# Fitting a minibinder to the strands of a transthyretin-like protein

On one face of a transthyretin-like family protein from Trichinellida, an exposed tryptophan lies among threonines and acidic side chains. A binder at this site has to cover an aromatic ring while providing partners for polar groups that would otherwise stay in water.

Target sequence: MRFRVFILFTLTIIHTITPSEGRTRCVKAIGKLICKANATHAVDVEIELFDDDGFLNPDDQMGWTTSNDDGTFHVEGCGYDFLSDPDPYLKIWHACGGGSHRYYRTPIQMIFQPEVNDFGEIVLDQE

Starting minibinder, 63 residues: PPSEYLRQPPTPRERRVLQRGIARARASGSPRAQAIAEEMQRLIDQGGPRLEIHRLLKEAEAA

Computed backbone of the complex, before any changes:
């Protein structure tokens, strides 16, 4: 009887301390794509912005854009996360050097910057 | 909820890339990919949101 009451009380506490409301967190990411083999292969390239939602959750796509004539890009997006800042990374759909399109996936940005996350120069045909 | 940027229509440069994808889906020989291409075109013409049109593109490529 006392053990059952303790279990019910514990479950009630868990429900009241696990907030149901998340927060919208927005990311702005910039960078420049480089294709050494052919600079035109860095133009009009699709950049997908993702939030790494941790081990057990699928990553959410927060944004999408295409690169400019000089390979630069600026992509924005918002994710829904109530526990932590976003862990942004990029997926880049390119055919640098020719052949079939393929994804280049950046490392996760380890230090979140809410105004602008600079991924720097991304060399698509790295040796 | 998606950011306002994602609800805006694609830019002219983004639209060019999406139109290339529509052309590929129309030529694919897949009735599903062709149907998705027509939905994408309709959304582009109506000024629909860039994120939804891009997600349709990826669905068409997988069809």
């Amino acid at each position: 009887m006392r053990f059952r009451v303790f279990i019910l009380f514990t479950l009630t506490i868990i429900h009241t301390i696990t907030p149901s409301e998340g927060r919208t967190r927005c990311v702005k990411a910039i960078g420049k794509l480089i294709c050494k083999a052919n600079a035109t292969h860095a133009v009009d390239v699709e950049i997908e912005l993702f939030d790494d939602d941790g081990f057990l959750n699928p990553d959410d796509q927060m944004g999408w854009t295409t690169s400019n004539d000089d390979g630069t890009f600026h992509v924005e997006g918002c994710g829904y996360d109530f526990l932590s800042d976003p862990d942004p990374y990029l997926k880049i759909w390119h055919a640098c050097g020719g052949g079939s399109h393929r994804y280049y996936r950046t490392p996760i940005q380890m230090i979140f910057q809410p105004e602008v996350n600079d991924f720097g120069e991304i060399v698509l045909d790295q040796e | 909820p998606p950011s306002e940027y994602l609800r805006q229509p694609p830019t002219p440069r983004e639209r060019r890339v999406l139109q290339r994808g529509i052309a590929r889906a129309r030529a694919s020989g897949s009735p599903r990919a062709q149907a998705i291409a027509e939905e994408m075109q309709r959304l582009i013409d109506q000024g629909g949101p860039r994120l939804e049109i891009h997600r349709l593109l990826k669905e068409a490529e997988a069809a």

All structures and outcomes here were computed, and none was measured in an experiment.

## Helices 1 and 3 around target Trp64

The first design combined Glu14Leu and His54Asn. Binder Glu14, on helix 1, had rested on target Trp64, Thr65 and Thr66, hydrogen-bonding to Thr65. Binder His54, on helix 3, had hydrogen-bonded to target Glu46, Gln61 and Trp64. The pair left predicted affinity about unchanged, and the starting sequence remained the current lead. Both new residues touched Trp64 and Asn54 bonded to Thr66, but in a different pose, which may have compensated for the lost bonds.

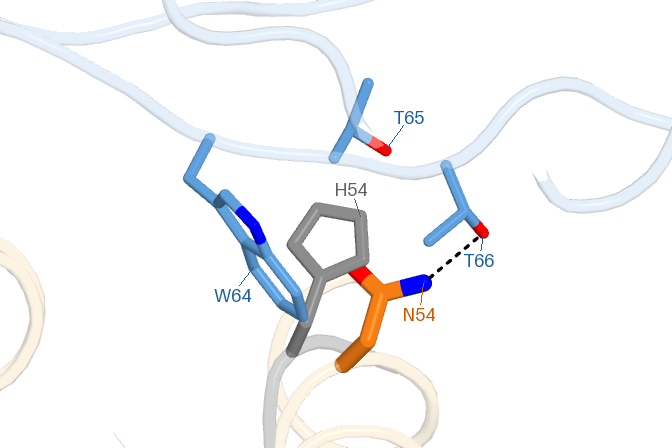
His54Asn near target Trp64, Thr65 and Thr66, with the old binder laid onto the new pose, the old side chain gray, the new one orange and target residues blue. In every panel, a dashed line is a polar contact in that particular model; only those that persist from model to model count as bonds in the text.

Glu14Arg reversed the charge beside target Thr65, while Arg55Ser shortened a side chain that had grazed target Gln61. This variant was predicted to bind far less strongly. It had no reliable pose, so contacts could not show which substitution mattered.

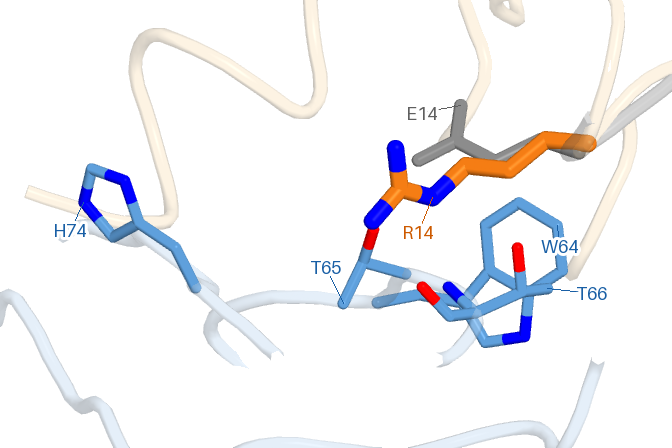
Glu14Arg laid onto the earlier pose, near target Trp64, Thr65, Thr66 and His74.

Val17Ile and Arg20Tyr replaced a valine lying against target Glu46 and Thr66 and an arginine paired with target Asp44. With both, modelled binding weakened sharply, and the binder's placement became uncertain. Losing the salt bridge or crowding position 17 with a larger β-branched residue could have been responsible.

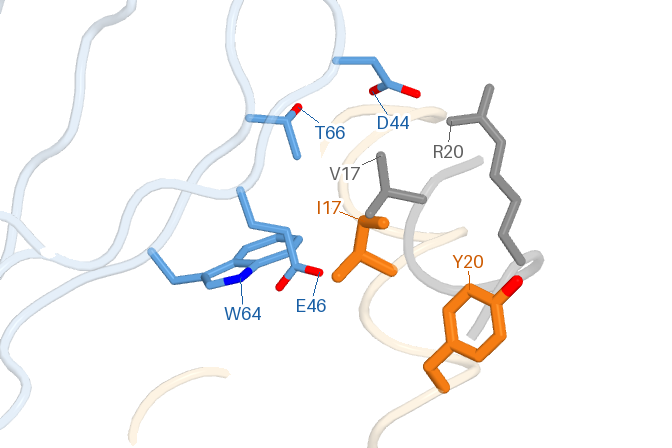
Val17Ile and Arg20Tyr with target Asp44, Glu46, Trp64 and Thr66.

## The binder's N-terminal loop

Leu6Thr changed a loop residue that had rested against target Gly77. The substitution raised predicted affinity, and this design became the current lead. Thr6 only brushed target Met62, Gly63, Glu76 and Gly77, so its contacts did not explain the gain. A small polar residue may have suited this edge of the interface better than leucine.

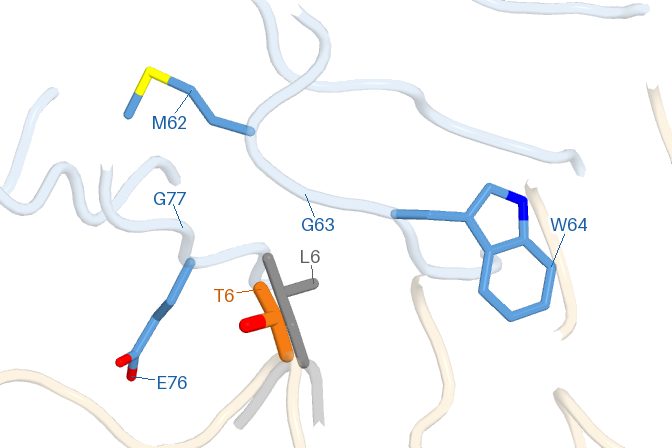
Leu6Thr with target Met62, Gly63, Glu76 and Gly77.

## The acidic patch and its neighbours

Gly21Ala, at a position with no lasting target contact, came with His54Tyr. In the current lead, His54 hydrogen-bonded to target Glu46, Glu48, Gln61 and Trp64. The variant was expected to bind much less strongly. No dependable pose emerged, and the histidine's many partners made its replacement the likelier cause.

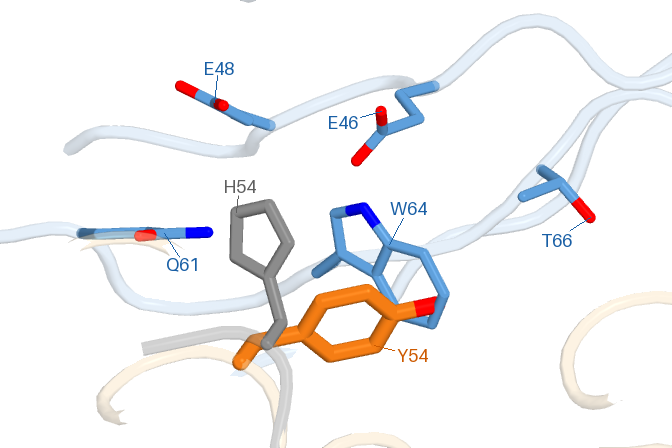
His54Tyr superposed on the earlier pose, with target Glu46, Glu48, Gln61 and Trp64.

Arg16His and Lys58Leu removed an arginine that had skimmed target Asp44 and a lysine that had formed salt bridges with target Glu46 and Glu48. With these substitutions, computed binding weakened greatly, leaving no well-defined complex. Leucine cannot balance carboxylates, a plausible cost, though its effect was not isolated.

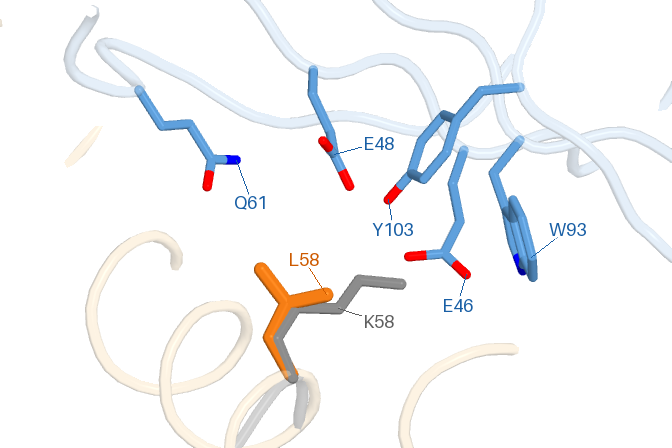
Lys58Leu laid onto the earlier pose, with target Glu46, Glu48 and Tyr103.

Glu14Met replaced the binder's hydrogen-bond partner for target Thr65, and Arg16Lys altered the glancing contact with target Asp44. Together they lowered predicted affinity steeply, and the binder could not be placed reliably. Since lysine preserved the charge at a marginal position, methionine seemed the more disruptive change.

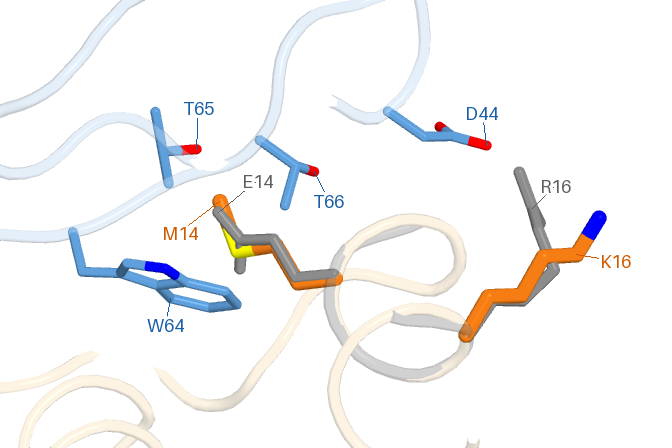
Glu14Met and Arg16Lys overlaid on the earlier pose, with target Asp44, Trp64, Thr65 and Thr66.

His54Tyr was then made alone, where histidine had lain against target Glu48 and Trp64 amid its hydrogen bonds. The variant was predicted to bind far less strongly. Tyr54 contacted target Glu48, Gln61 and Trp64 but kept a hydrogen bond only to Glu48. The longer phenol apparently could not reproduce the polar geometry of the compact imidazole ring.

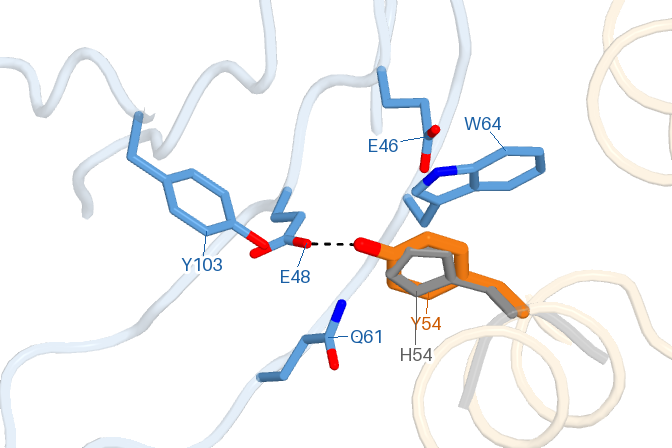
His54Tyr with target Glu46, Glu48, Gln61 and Trp64.

His54Tyr next appeared with Lys58Tyr, changing both binder residues that had engaged target Glu46 and Glu48 from helix 3. With this pair, modelled binding fell a long way, and no credible pose remained. The second tyrosine failed to rescue the first, and it removed a positive charge from beside the acids.

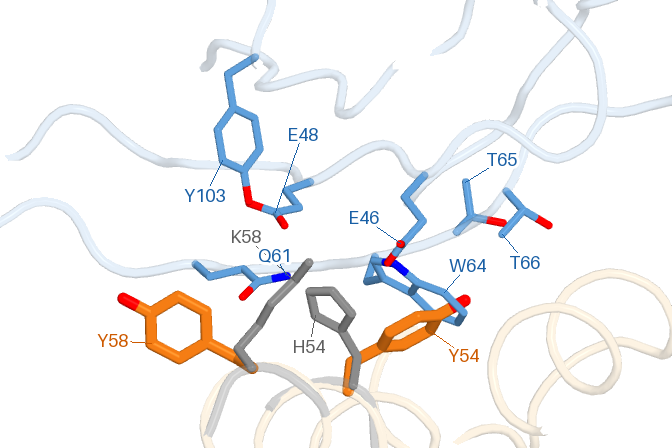
His54Tyr and Lys58Tyr laid onto the earlier pose, with target Glu46, Glu48, Trp64 and Tyr103.

## The outer face of helix 1

Gln19Leu changed a residue with no persistent target contact. It kept predicted affinity about the same and was not carried forward. Leu19 also stayed clear of the target, which probably explained the indifference.

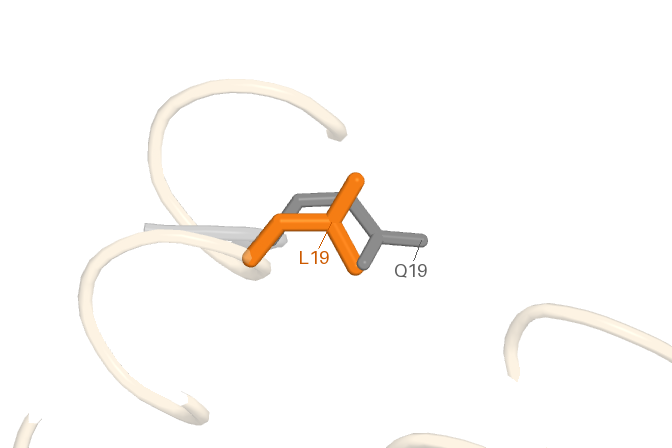
Gln19Leu, with no target residue close enough to be drawn.

## Along the target strand bearing Trp64

Leu51Phe enlarged a helix 3 residue that had sat against target Gln61 and Gly63. The variant was computed to bind much less strongly. Phe51 also reached target Met62, and binder Lys58 gained a hydrogen bond to target Tyr103. However, Lys58 lost its salt bridge to target Glu46, and binder Arg55 lost its bond to the Gln61 backbone. The rigid ring may have nudged the helix away from these partners.

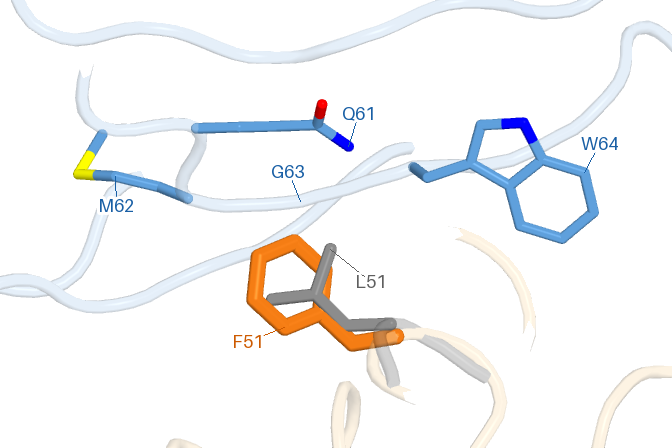
Leu51Phe with target Gln61, Met62, Gly63 and Trp64.

Glu14Tyr put a ring where glutamate had spanned target Trp64, Thr65 and Thr66. With this substitution alone, predicted binding weakened severely, and the pose was unresolved. Tyrosine was perhaps too bulky to fit there and still bond to Thr65.

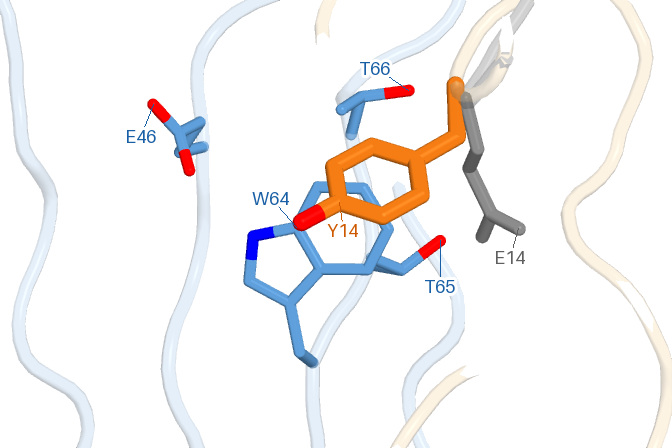
Glu14Tyr superposed on the earlier pose, with target Trp64, Thr65 and Thr66.

Val17Tyr and Arg55Met replaced the valine on target Glu46 and Thr66 and the arginine bonded to the backbone of target Gln61. They raised predicted affinity, and both entered the current lead. Tyr17 kept the valine's contacts, reached target Trp64 and hydrogen-bonded to Glu46, while Met55 hardly met Gln61. Among nearby adjustments, binder His54 settled against Glu46 and gave up its bond to Trp64, while binder Arg50 gained a backbone hydrogen bond to that tryptophan. Tyrosine plausibly served both the aromatic and acidic parts of the site, although neither substitution was tested alone.

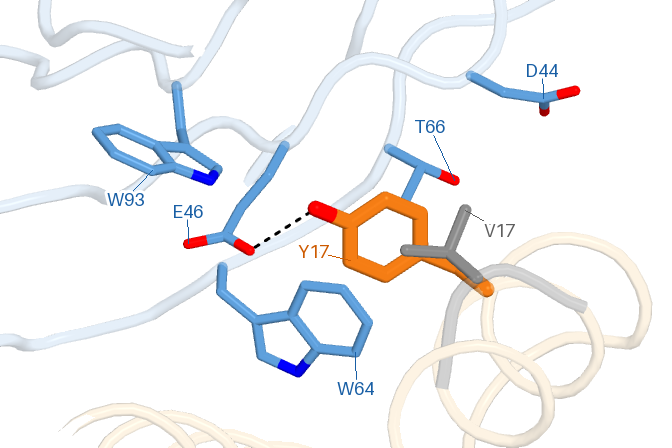
Val17Tyr with target Glu46, Trp64 and Thr66.

Glu14Gln and Leu51Met followed. The glutamate had still bonded to target Thr65, and the leucine now lay along target Gln61, Met62 and Gly63. The variant was predicted to bind more strongly and became the current lead. Gln14 retained the Thr65 bond and contact with target Trp64, and Met51 kept the leucine's partners, so contacts alone did not explain the improvement. Less negative charge near an acidic surface, or a more flexible side chain against the strand, could have helped.

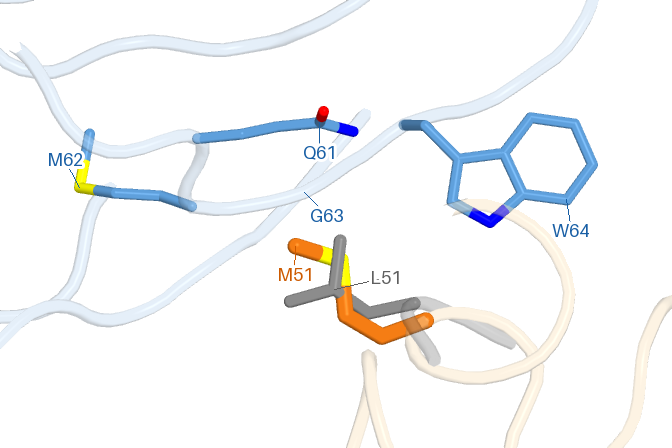
Leu51Met with target Gln61, Met62, Gly63 and Trp64.

## Where target Trp64 meets Glu46

Leu18Lys introduced a charge where leucine had covered part of target Trp64. With it, modelled binding weakened greatly. Lys18 still touched the ring and formed a salt bridge with target Glu46, but binder Lys58 lost its own bridge to that acid, and binder His54 no longer pressed against it. The new lysine seemingly competed for an occupied partner while giving the tryptophan a less hydrophobic neighbour.

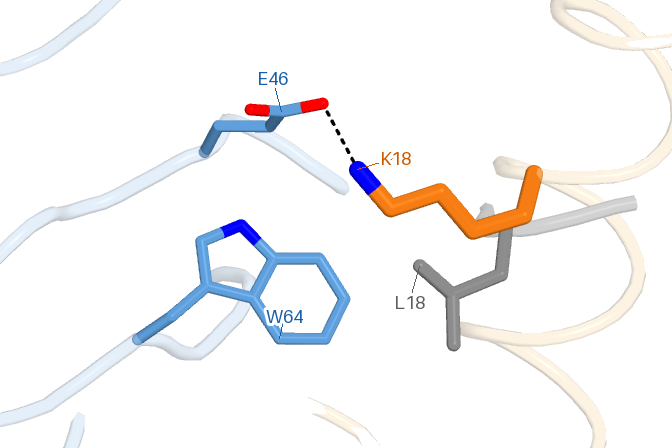
Leu18Lys with target Glu46 and Trp64.

Arg50Ser shortened a residue that, in the current lead, lay against target Trp64 and shared a backbone hydrogen bond with it. The change lowered predicted affinity. Ser50 hydrogen-bonded to Trp64 without covering it, and other contacts shifted, including loss of the bond from binder Gln14 to target Thr65. The long arginine side chain had probably supplied useful packing.

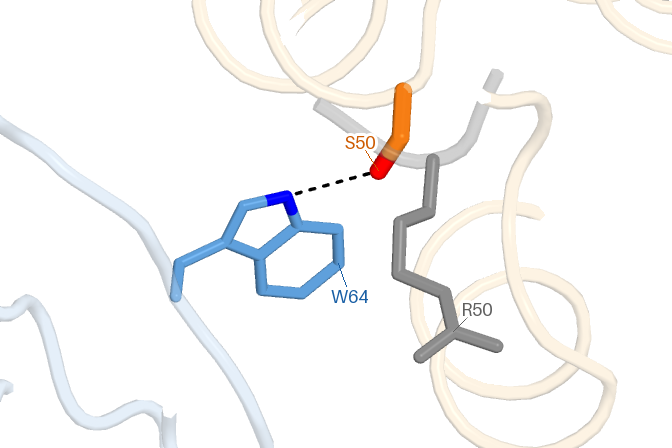
Arg50Ser with target Trp64.

Tyr17Phe removed the hydroxyl bonded to target Glu46, while Lys58Arg replaced the lysine linking target Glu46, Glu48 and Tyr103. The variant was expected to bind less strongly. Phe17 preserved the ring's packing, and Arg58 paired with Glu48 and bonded to target Gln61, but neither made a polar bond to Glu46. Leaving that carboxylate less well partnered was the likely cost of two otherwise conservative substitutions.

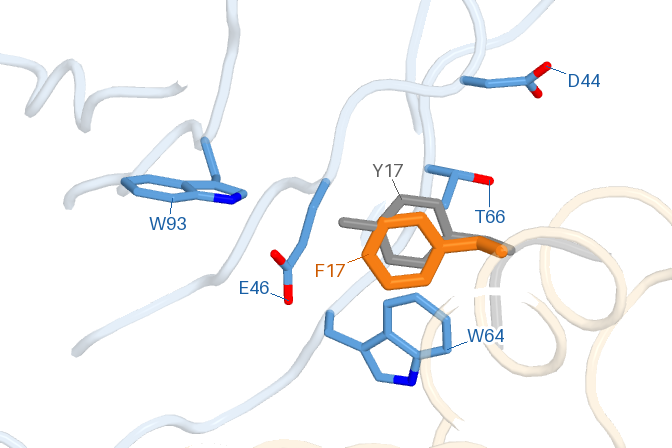
Tyr17Phe with target Glu46, Trp64 and Thr66.

His54Phe replaced the histidine that bonded to target Glu46 and Gln61 and nestled against target Glu48 and Trp64. With phenylalanine, predicted binding weakened drastically, and no trustworthy pose was found. As with tyrosine, a larger ring lacking histidine's nitrogens appeared ill suited to this polar spot.

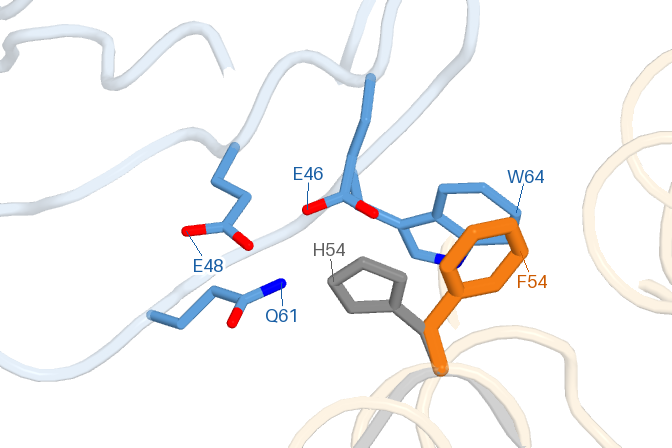
His54Phe laid onto the earlier pose, with target Glu46, Glu48, Gln61 and Trp64.

## The whole interface

The best design carried Leu6Thr, Glu14Gln, Val17Tyr, Leu51Met and Arg55Met. It was predicted to bind far better than the starting minibinder, with a confidently modelled interface.

Final sequence: PPSEYTRQPPTPRQRRYLQRGIARARASGSPRAQAIAEEMQRLIDQGGPRMEIHMLLKEAEAA

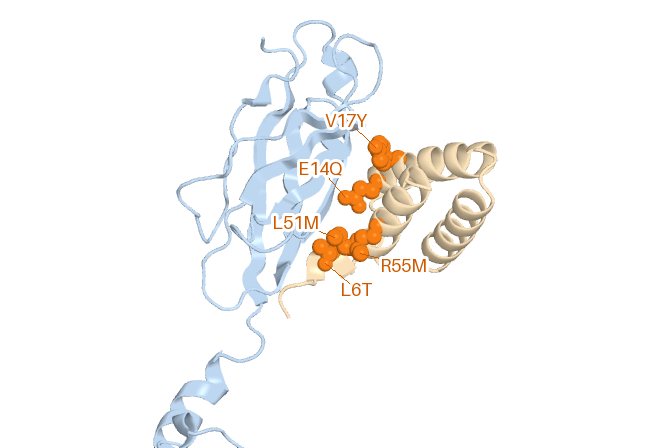
The final complex, with the target pale blue, the binder pale orange and side chains that differ from the start as orange spheres.

The predictions favored covering target Trp64 while satisfying the acids beside it. Binder Gln14, Tyr17, Leu18, Arg50 and His54 surrounded the ring, and Tyr17, His54 and Lys58 gave target Glu46 polar partners. At the edges, binder Arg13 paired with target Asp44 and Asp69, and binder Pro2 and Tyr5 lay on the strands, though these three were never varied.

The preferred side chains were a small polar threonine at binder position 6, a hydrophobic leucine at 18, a long arginine at 50 and a compact, hydrogen-bonding histidine at 54. Support for a neutral amide at 14, a hydroxyl-bearing ring at 17, flexible methionines at 51 and 55, and lysine at 58 came only from paired substitutions. The predictions argued against large aromatic residues at 14, 51 and 54, a competing positive charge at 18, and changes that left target Glu46 short of polar partners in this pose.